# Reading a nanobody interface on a Nostoc low-complexity protein

The surface covered by this nanobody is a mostly helical patch on a low-complexity protein from an unclassified Nostoc. It mixes nonpolar leucine, valine and alanine with polar and charged side chains, and a loop runs beside it.

Target sequence: MEITTEQLLTKYVAGERNFAGIDLKRATDTAGIELLKGANLRGINLRGANLHSADLKGVDLSRAELTGANLCSADLRGANLSEAILVGANLRSASLGSANLTCACLESANLIPI

Starting nanobody: QVQLQESGGGLVQAGGSLRLSCAASGSISDVIILTWYRQAPGKQREWVATMLPDGRLNYASSVEGRFTLSRDNAKNTVYLQMNSLKPEDTAVYYCNLYQDDEGYWGQGTQVTVSS

Co-folded model of the target and the binder:
């Protein structure tokens, strides 16, 4: 279930869309951070994925399936989350400055910093 | 199954130019991530530039505007054109190719920029 940022990006570009339940390995160097900056992950299925503390700045997650995803402490500044399904997602302490949440579904999402 | 060979390093005066090559042999995917790193003696490895599988080219701020990535698919080779070189660019330069859930490293090429 654990995958790297390189695996996520290369598999998505190759046409894979189902990443439900993955545990995204936290980037350990600058290249990992820059791999997803501005990346197109439109329509990706990340249902129940562990994205704790992920660097997702500027990423296109429009129409992404993120139901029940763990985005605690994730950096989503400038991300496009338009029309994303974030039902029950954990967004506690996430950074959302300039993120696009137009028509996103946030029912039961946790947005409270603790 | 994939081998990488860096070349094009050498000694150059400040302000000069070098073109590094990363030649790949073996079975090369259409979906790759190719990254240049550099490491100066006694320092941690530093990211330089990345060619992303969706066509984006990313550069470290220290080299942006001076270094340019390009690719020759017919030769399975990625180039790093390094212009306006500074003594701070002195390092061993390594290419890394990621495909099919595996990463591959070259042995590195030395770049030395004298003032």
């Amino acid at each position: 279930m654990e995958i790297t940022t390189e695996q996520l990006l290369t598999k998505y570009v190759a046409g894979e869309r189902n990443f439900a339940g993955i545990d995204l390995k936290r980037a350990t160097d600058t290249a990992g951070i820059e791999l997803l900056k501005g990346a197109n992950l439109r329509g990706i299925n990340l249902r129940g994925a562990n994205l704790h503390s992920a660097d997702l700045k500027g990423v296109d997650l429009s129409r992404a399936e993120l139901t029940g995803a763990n985005l605690c402490s994730a950096d989503l500044r400038g991300a496009n989350l338009s029309e994303a399904i974030l039902v029950g997602a954990n967004l506690r302490s996430a950074s959302l400055g300039s993120a696009n949440l137009t028509c996103a579904c946030l029912e039961s999402a946790n947005l409270i910093p603790i | 199954q994939v081998q990488l060979q860096e070349s094009g390093g050498g000694l150059v005066q400040a302000g000069g130019s070098l073109r590094l090559s990363c030649a790949a042999s073996g079975s090369i995917s259409d979906v790759i991530i190719l990254t240049w790193y550099r490491q100066a003696p006694g320092k941690q490895r530093e990211w330089v530039a990345t060619m992303l599988p969706d066509g984006r080219l990313n550069y470290a701020s220290s080299v942006e505007g001076r270094f340019t990535l390009s690719r020759d698919n017919a030769k399975n080779t990625v180039y790093l054109q390094m212009n306006s070189l500074k003594p701070e660019d002195t390092a061993v330069y390594y290419c890394n190719l990621y495909q099919d859930d595996e990463g591959y490293w070259g042995q590195g090429t030395q770049v030395t920029v004298s003032s």

At the start, binder V31 and I33 in CDR1, P53 in CDR2, and Y98 and D101 in CDR3 meet the target's helical stretch from E6 to A14. Binder framework residues Y37 and W47 touch target A31 and E34, respectively. Numbering is sequential along each chain and follows no antibody scheme.

All structures and outcomes here are computed rather than measured, so experiments might disagree. Each mutant makes one swap in the running best, which is initially the starting nanobody.

## P53L

Binder P53 in CDR2 rests against target L9 and V13. Is P53L predicted to be a gain-of-affinity swap?

Prediction: No, it reduces affinity sharply. The mutant has no reliable pose. Leucine is nonpolar too, so the trouble may be its bulk or the loss of proline's backbone constraint.

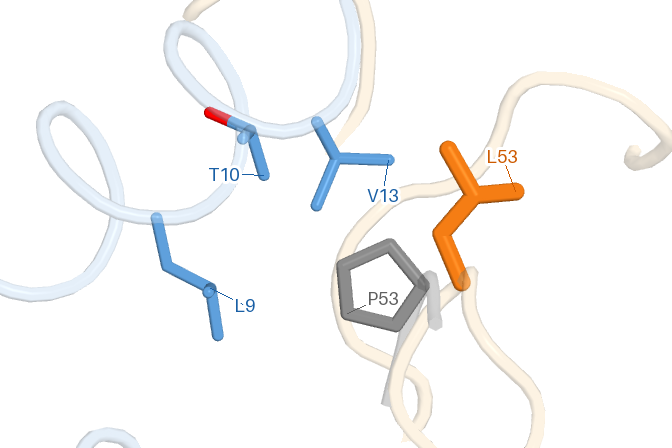
P53L is laid onto the earlier pose, with the old side chain gray, the new one orange, and target L9, T10 and V13 blue. Dashes in these pictures mark polar contacts in a single prediction; some don't hold up in repeat predictions, and the text doesn't count them.

## I33T

Binder I33 in CDR1 contacts target E6, L9 and T10. Quick check on I33T: gain, loss, or wash?

Prediction: A large loss. The binder's placement becomes uncertain. Threonine keeps the branching but is smaller and more polar, which probably weakens packing against the helix.

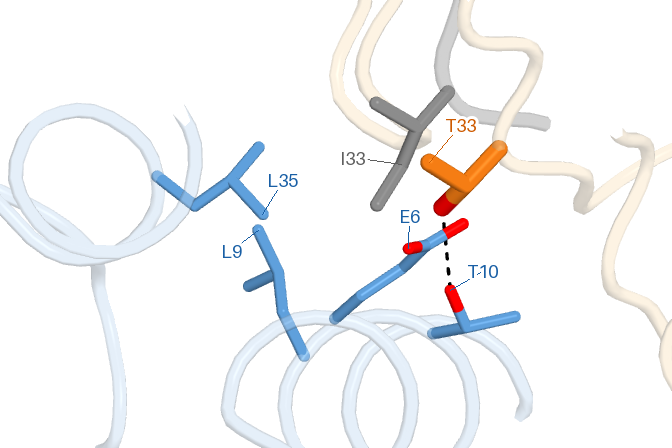
I33T is shown with target E6, L9, T10 and L35.

## Y98T

Binder Y98 in CDR3 lies against target E6 and T10. Does Y98T give better predicted affinity than the running best has?

Prediction: No, much poorer affinity. No dependable pose emerges. Threonine retains a hydroxyl but likely cannot cover the surface that the ring does.

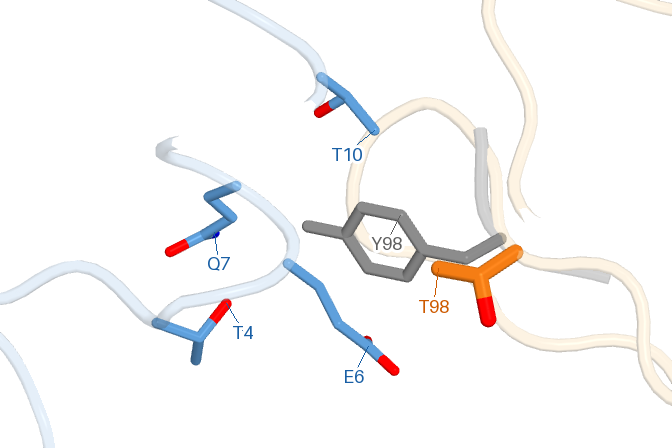
Y98T is shown with target T4, E6, Q7 and T10.

## L52M

Binder L52 in CDR2 only grazes target L9 and L35. Is L52M expected to raise affinity?

Prediction: No, affinity is essentially unchanged, and leucine stays. Methionine settles more fully against both target leucines, but the cost of ordering its flexible chain may offset that contact.

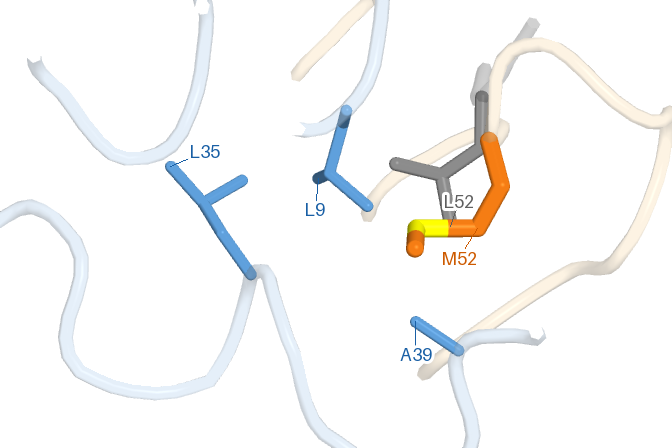
L52M is shown with target L9, L35 and A39.

## Y98F

The ring of binder Y98 touches target E6 and T10, and this swap removes its hydroxyl. Is Y98F a gain, a loss, or a wash?

Prediction: A large gain, and this mutant becomes the running best. F98 keeps those contacts and adds target Q7. Without a hydroxyl that needs water or a hydrogen-bond partner, the ring may sit more comfortably on the helix.

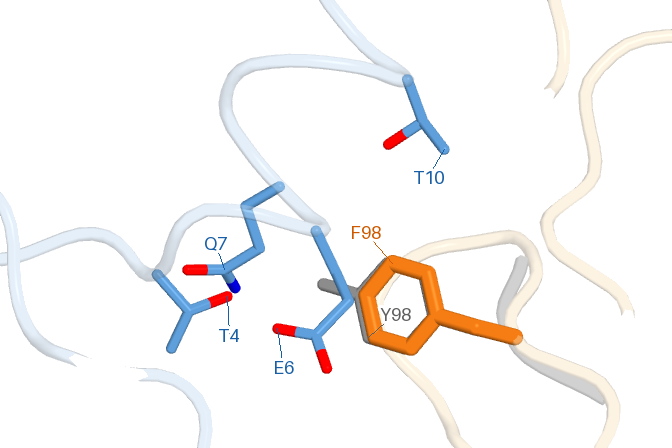
Y98F is shown with target T4, E6, Q7 and T10.

## F98S

Binder F98 now spans target E6, Q7 and T10. Does F98S improve on the modelled affinity of the running best?

Prediction: No, affinity is far poorer. The complex cannot be modelled with confidence. Small, polar serine presumably leaves most of the ring's footprint uncovered.

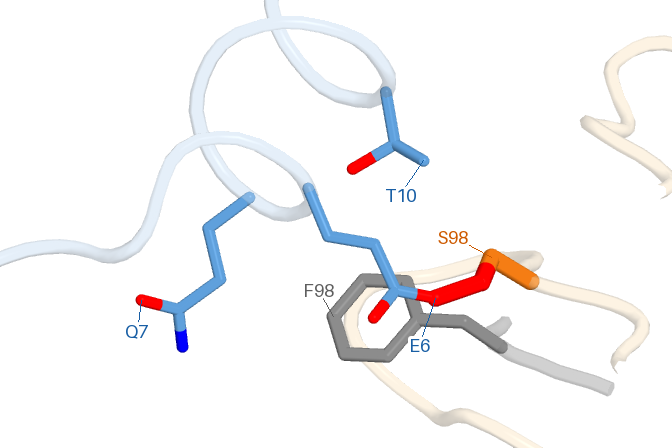
F98S is shown with target E6, Q7 and T10.

## P53W

In the running best, binder P53 nestles against target L9, T10 and V13. Is P53W a predicted gain-of-affinity swap?

Prediction: No, affinity drops steeply. The pose is unreliable, as with leucine. Tryptophan may be too large where CDR2 approaches the helix, and it may also change the loop's shape.

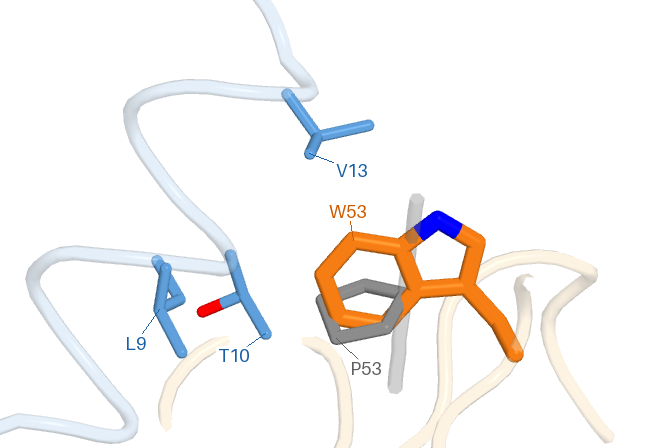
P53W is shown with target L9, T10 and V13.

## F98G

Glycine removes the side chain with which binder F98 meets target E6, Q7 and T10. Quick check on F98G: gain, loss, or wash?

Prediction: A heavy loss. No convincing arrangement of the two proteins results. Besides giving up the ring's packing, glycine may loosen CDR3.

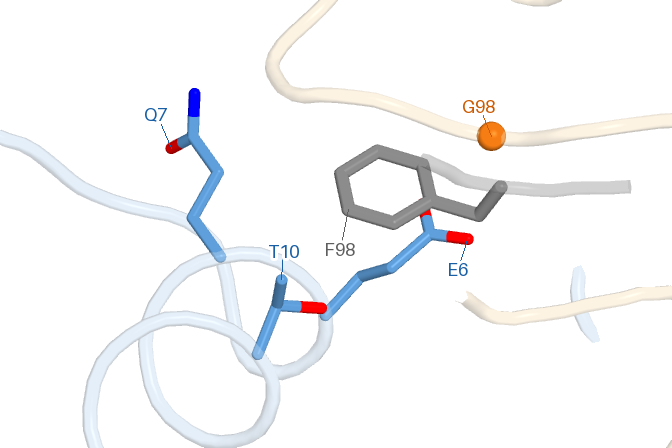
F98G is shown with target E6, Q7 and T10.

## V31N

Binder V31 in CDR1 leans on target T10 and V13. Does V31N give better computed affinity than the running best has?

Prediction: No, poorer affinity. N31 still touches both residues and adds a hydrogen bond to the backbone of target T10, so the contacts alone do not explain the decline. Stripping water from the amide may cost more than the bond repays.

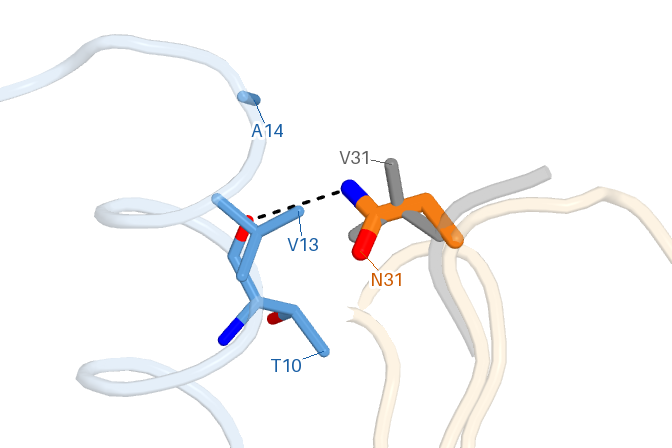
V31N is shown with target T10, V13 and A14.

## F98H

Histidine puts a different aromatic ring where binder F98 contacts target E6, Q7 and T10. Is F98H predicted to increase affinity?

Prediction: No, it greatly reduces affinity. The mutant cannot be placed reliably. Aromaticity alone seems insufficient, perhaps because histidine is smaller and much more polar than phenylalanine.

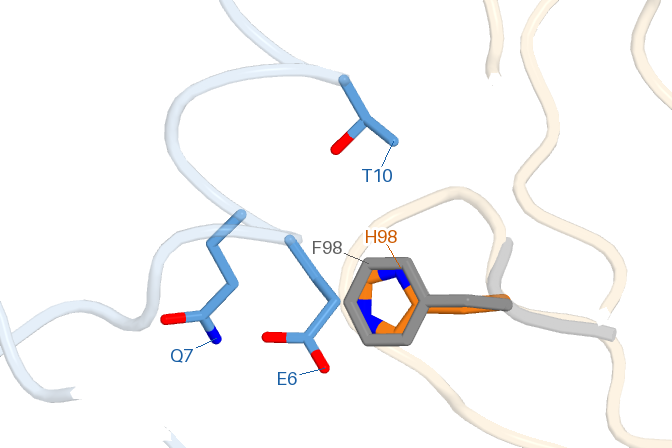
F98H is shown with target E6, Q7 and T10.

## F98A

Alanine leaves just a methyl group where binder F98 covers target E6, Q7 and T10. Does F98A come out as a gain, a loss, or a wash?

Prediction: A large loss. The binding geometry is again uncertain. Taken with histidine, this suggests that the position needs both size and nonpolar character.

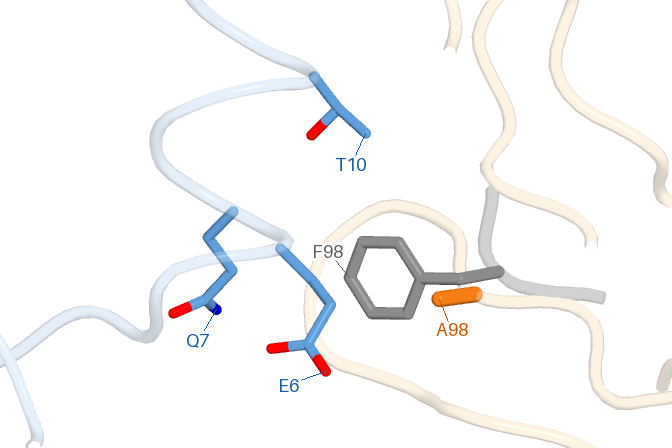
F98A is shown with target E6, Q7 and T10.

## D101M

Binder D101 in CDR3 touches target Q7 and forms a salt bridge with target K11. Does D101M beat the running best in predicted affinity?

Prediction: No, affinity is much poorer. M101 still meets Q7, but the salt bridge is gone. Charge pairing with the lysine is probably this position's main contribution, and neutral methionine cannot supply it.

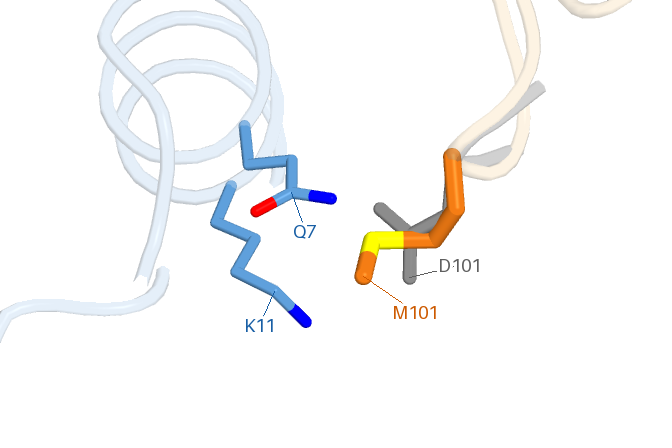
D101M is shown with target Q7 and K11.

## L52A

Binder L52 makes only glancing contact with target L9 and L35. Is L52A modelled as a gain-of-affinity swap?

Prediction: Yes, affinity improves, and L52A joins Y98F in the running best. A52 merely brushes target L35, but binder Y37 and W47 each pick up a contact with target A31 that the previous running best lacks. A smaller side chain may let the framework settle closer, which would also fit methionine's failure to help.

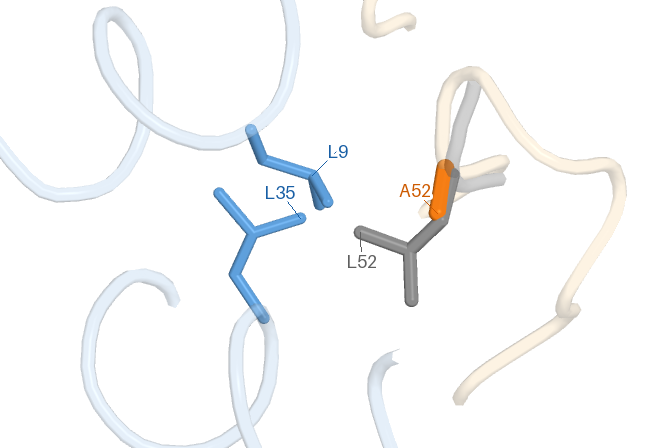
L52A is shown with target L9 and L35.

## R56Y

Binder R56 in CDR2 hydrogen-bonds to the backbone of target L35 and K37 and rests on target A39. Quick check on R56Y: gain, loss, or wash?

Prediction: A severe loss. There is no trustworthy pose. Arginine's long reach and multiple donors suit the backbone carbonyls exposed where a helix gives way to a loop, and tyrosine likely cannot reproduce that arrangement.

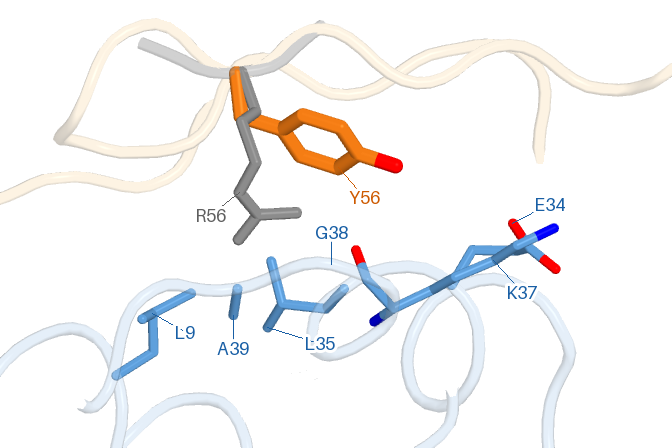
R56Y is laid onto the earlier pose beside target L9, E34, L35, K37, G38 and A39.

## I33Y

Binder I33 now sits among target E6, T10 and L35. Does I33Y give better expected affinity than the running best has?

Prediction: No, far poorer affinity. The binder's position is left in doubt. Tyrosine may crowd a site that threonine underfills, and both bring a hydroxyl that could be hard to bury.

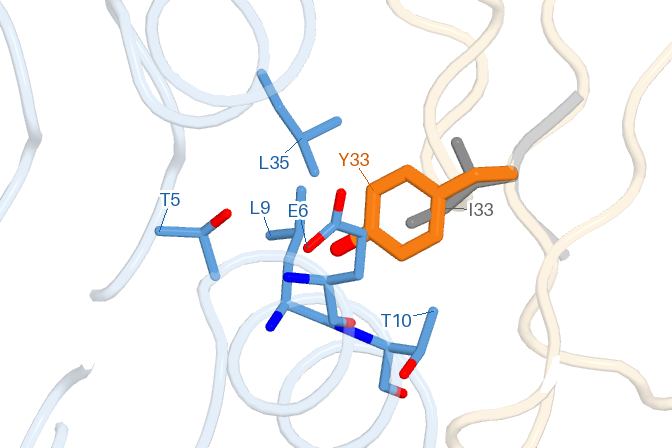
I33Y is laid onto the earlier pose beside target T5, E6, L9, T10 and L35.

## P53M

Methionine offers a flexible chain where binder P53 meets target L9, T10 and V13. Is P53M predicted to strengthen binding?

Prediction: No, it weakens binding greatly. No well-defined complex emerges. Leucine, tryptophan and methionine all fare badly, which points to proline's compactness or its rigidity, though these mutants cannot separate the two.

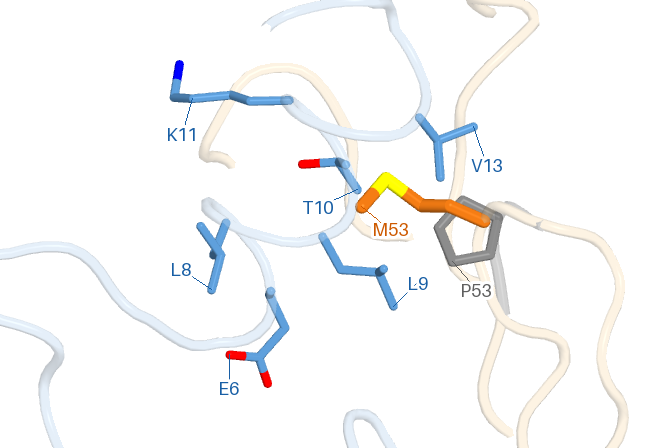
P53M is laid onto the earlier pose beside target E6, L8, L9, T10, K11 and V13.

## N58L

Binder N58 in CDR2 scarcely reaches target E34 and L35. Is N58L a gain, a loss, or a wash?

Prediction: A gain, and N58L is carried forward with L52A and Y98F. L58 presses against target L35. Replacing a loosely engaged amide with a hydrocarbon side chain plausibly buries more nonpolar surface.

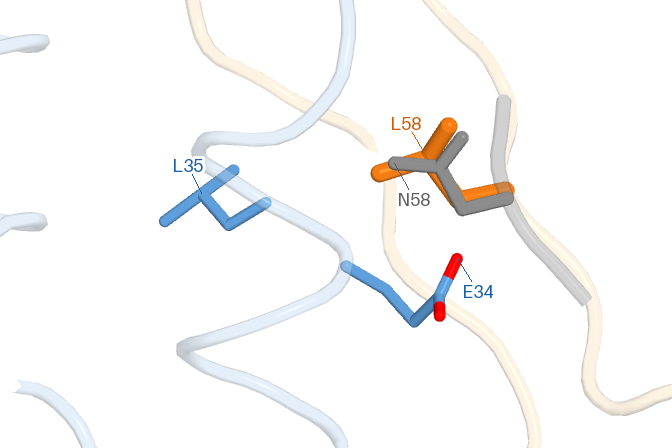
N58L is shown with target E34 and L35.

## F98T

Binder F98 still lies across target E6, Q7 and T10. Does F98T give better predicted affinity than this running best has?

Prediction: No, much poorer affinity. T98 retains only a faint contact with target E6. Threonine appears too short to stand in for the ring, even with the swaps in CDR2 present.

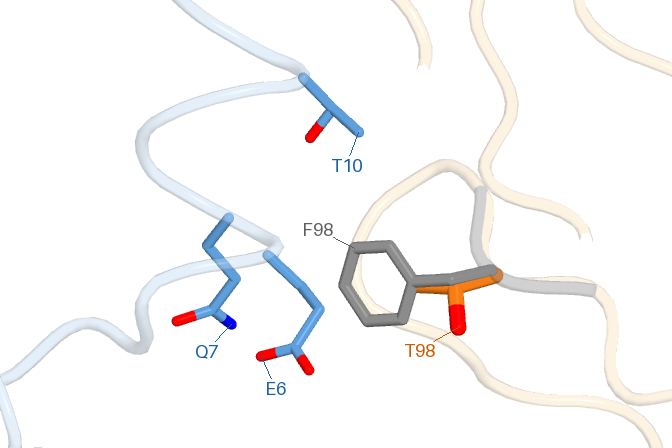
F98T is shown with target E6, Q7 and T10.

## L58I

Binder L58 contacts target L35, and isoleucine moves its branch point nearer the backbone. Is L58I a predicted gain-of-affinity swap?

Prediction: No, affinity is about the same, so leucine stays. I58 touches target E34 as well as L35. Either isomer seems to give L35 an adequate nonpolar partner.

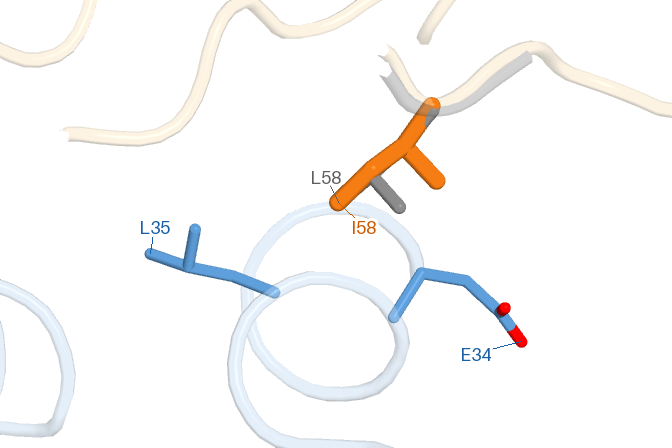
L58I is shown with target E34 and L35.

## L52A/N58L/Y98F

The best design overall carries L52A/N58L/Y98F. It is predicted to bind far better than the starting nanobody, and its interface is modelled with confidence.

Final sequence: QVQLQESGGGLVQAGGSLRLSCAASGSISDVIILTWYRQAPGKQREWVATMAPDGRLLYASSVEGRFTLSRDNAKNTVYLQMNSLKPEDTAVYYCNLFQDDEGYWGQGTQVTVSS

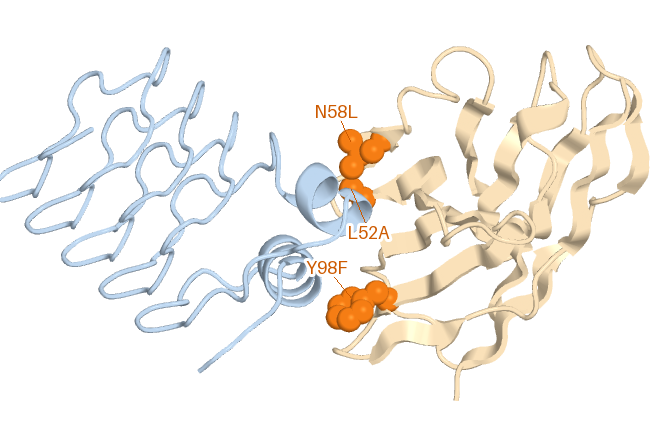
The whole final complex is shown with the target pale blue, the binder pale orange, and the side chains changed by L52A/N58L/Y98F as orange spheres.

## What this target wants from a binder

Along the target helix from E6 to A14, the predictions favor closely fitted nonpolar side chains. Binder F98 covers target E6, Q7 and T10, and phenylalanine outperforms tyrosine, histidine and every small residue tried there. Binder V31, I33 and P53 gather around target T10, with aliphatic side chains preferred at 31 and 33 and compact, rigid proline at 53.

Polar residues are favored where they have well-matched partners: binder D101 pairs its negative charge with target K11, and binder R56 donates hydrogen bonds to the backbone of target L35 and K37. Nearby, the predictions favor leucine or isoleucine at binder position 58 against target L35. They also favor small alanine at binder position 52, which may help framework Y37 and W47 reach target A31.

The predictions argue against enlarging binder residue 53, putting polar groups at 31, 33 or 98, shrinking 98, or giving up the polar interactions of 56 and 101. An added contact does not guarantee better predicted affinity, so each swap is best judged by how the whole interface fits.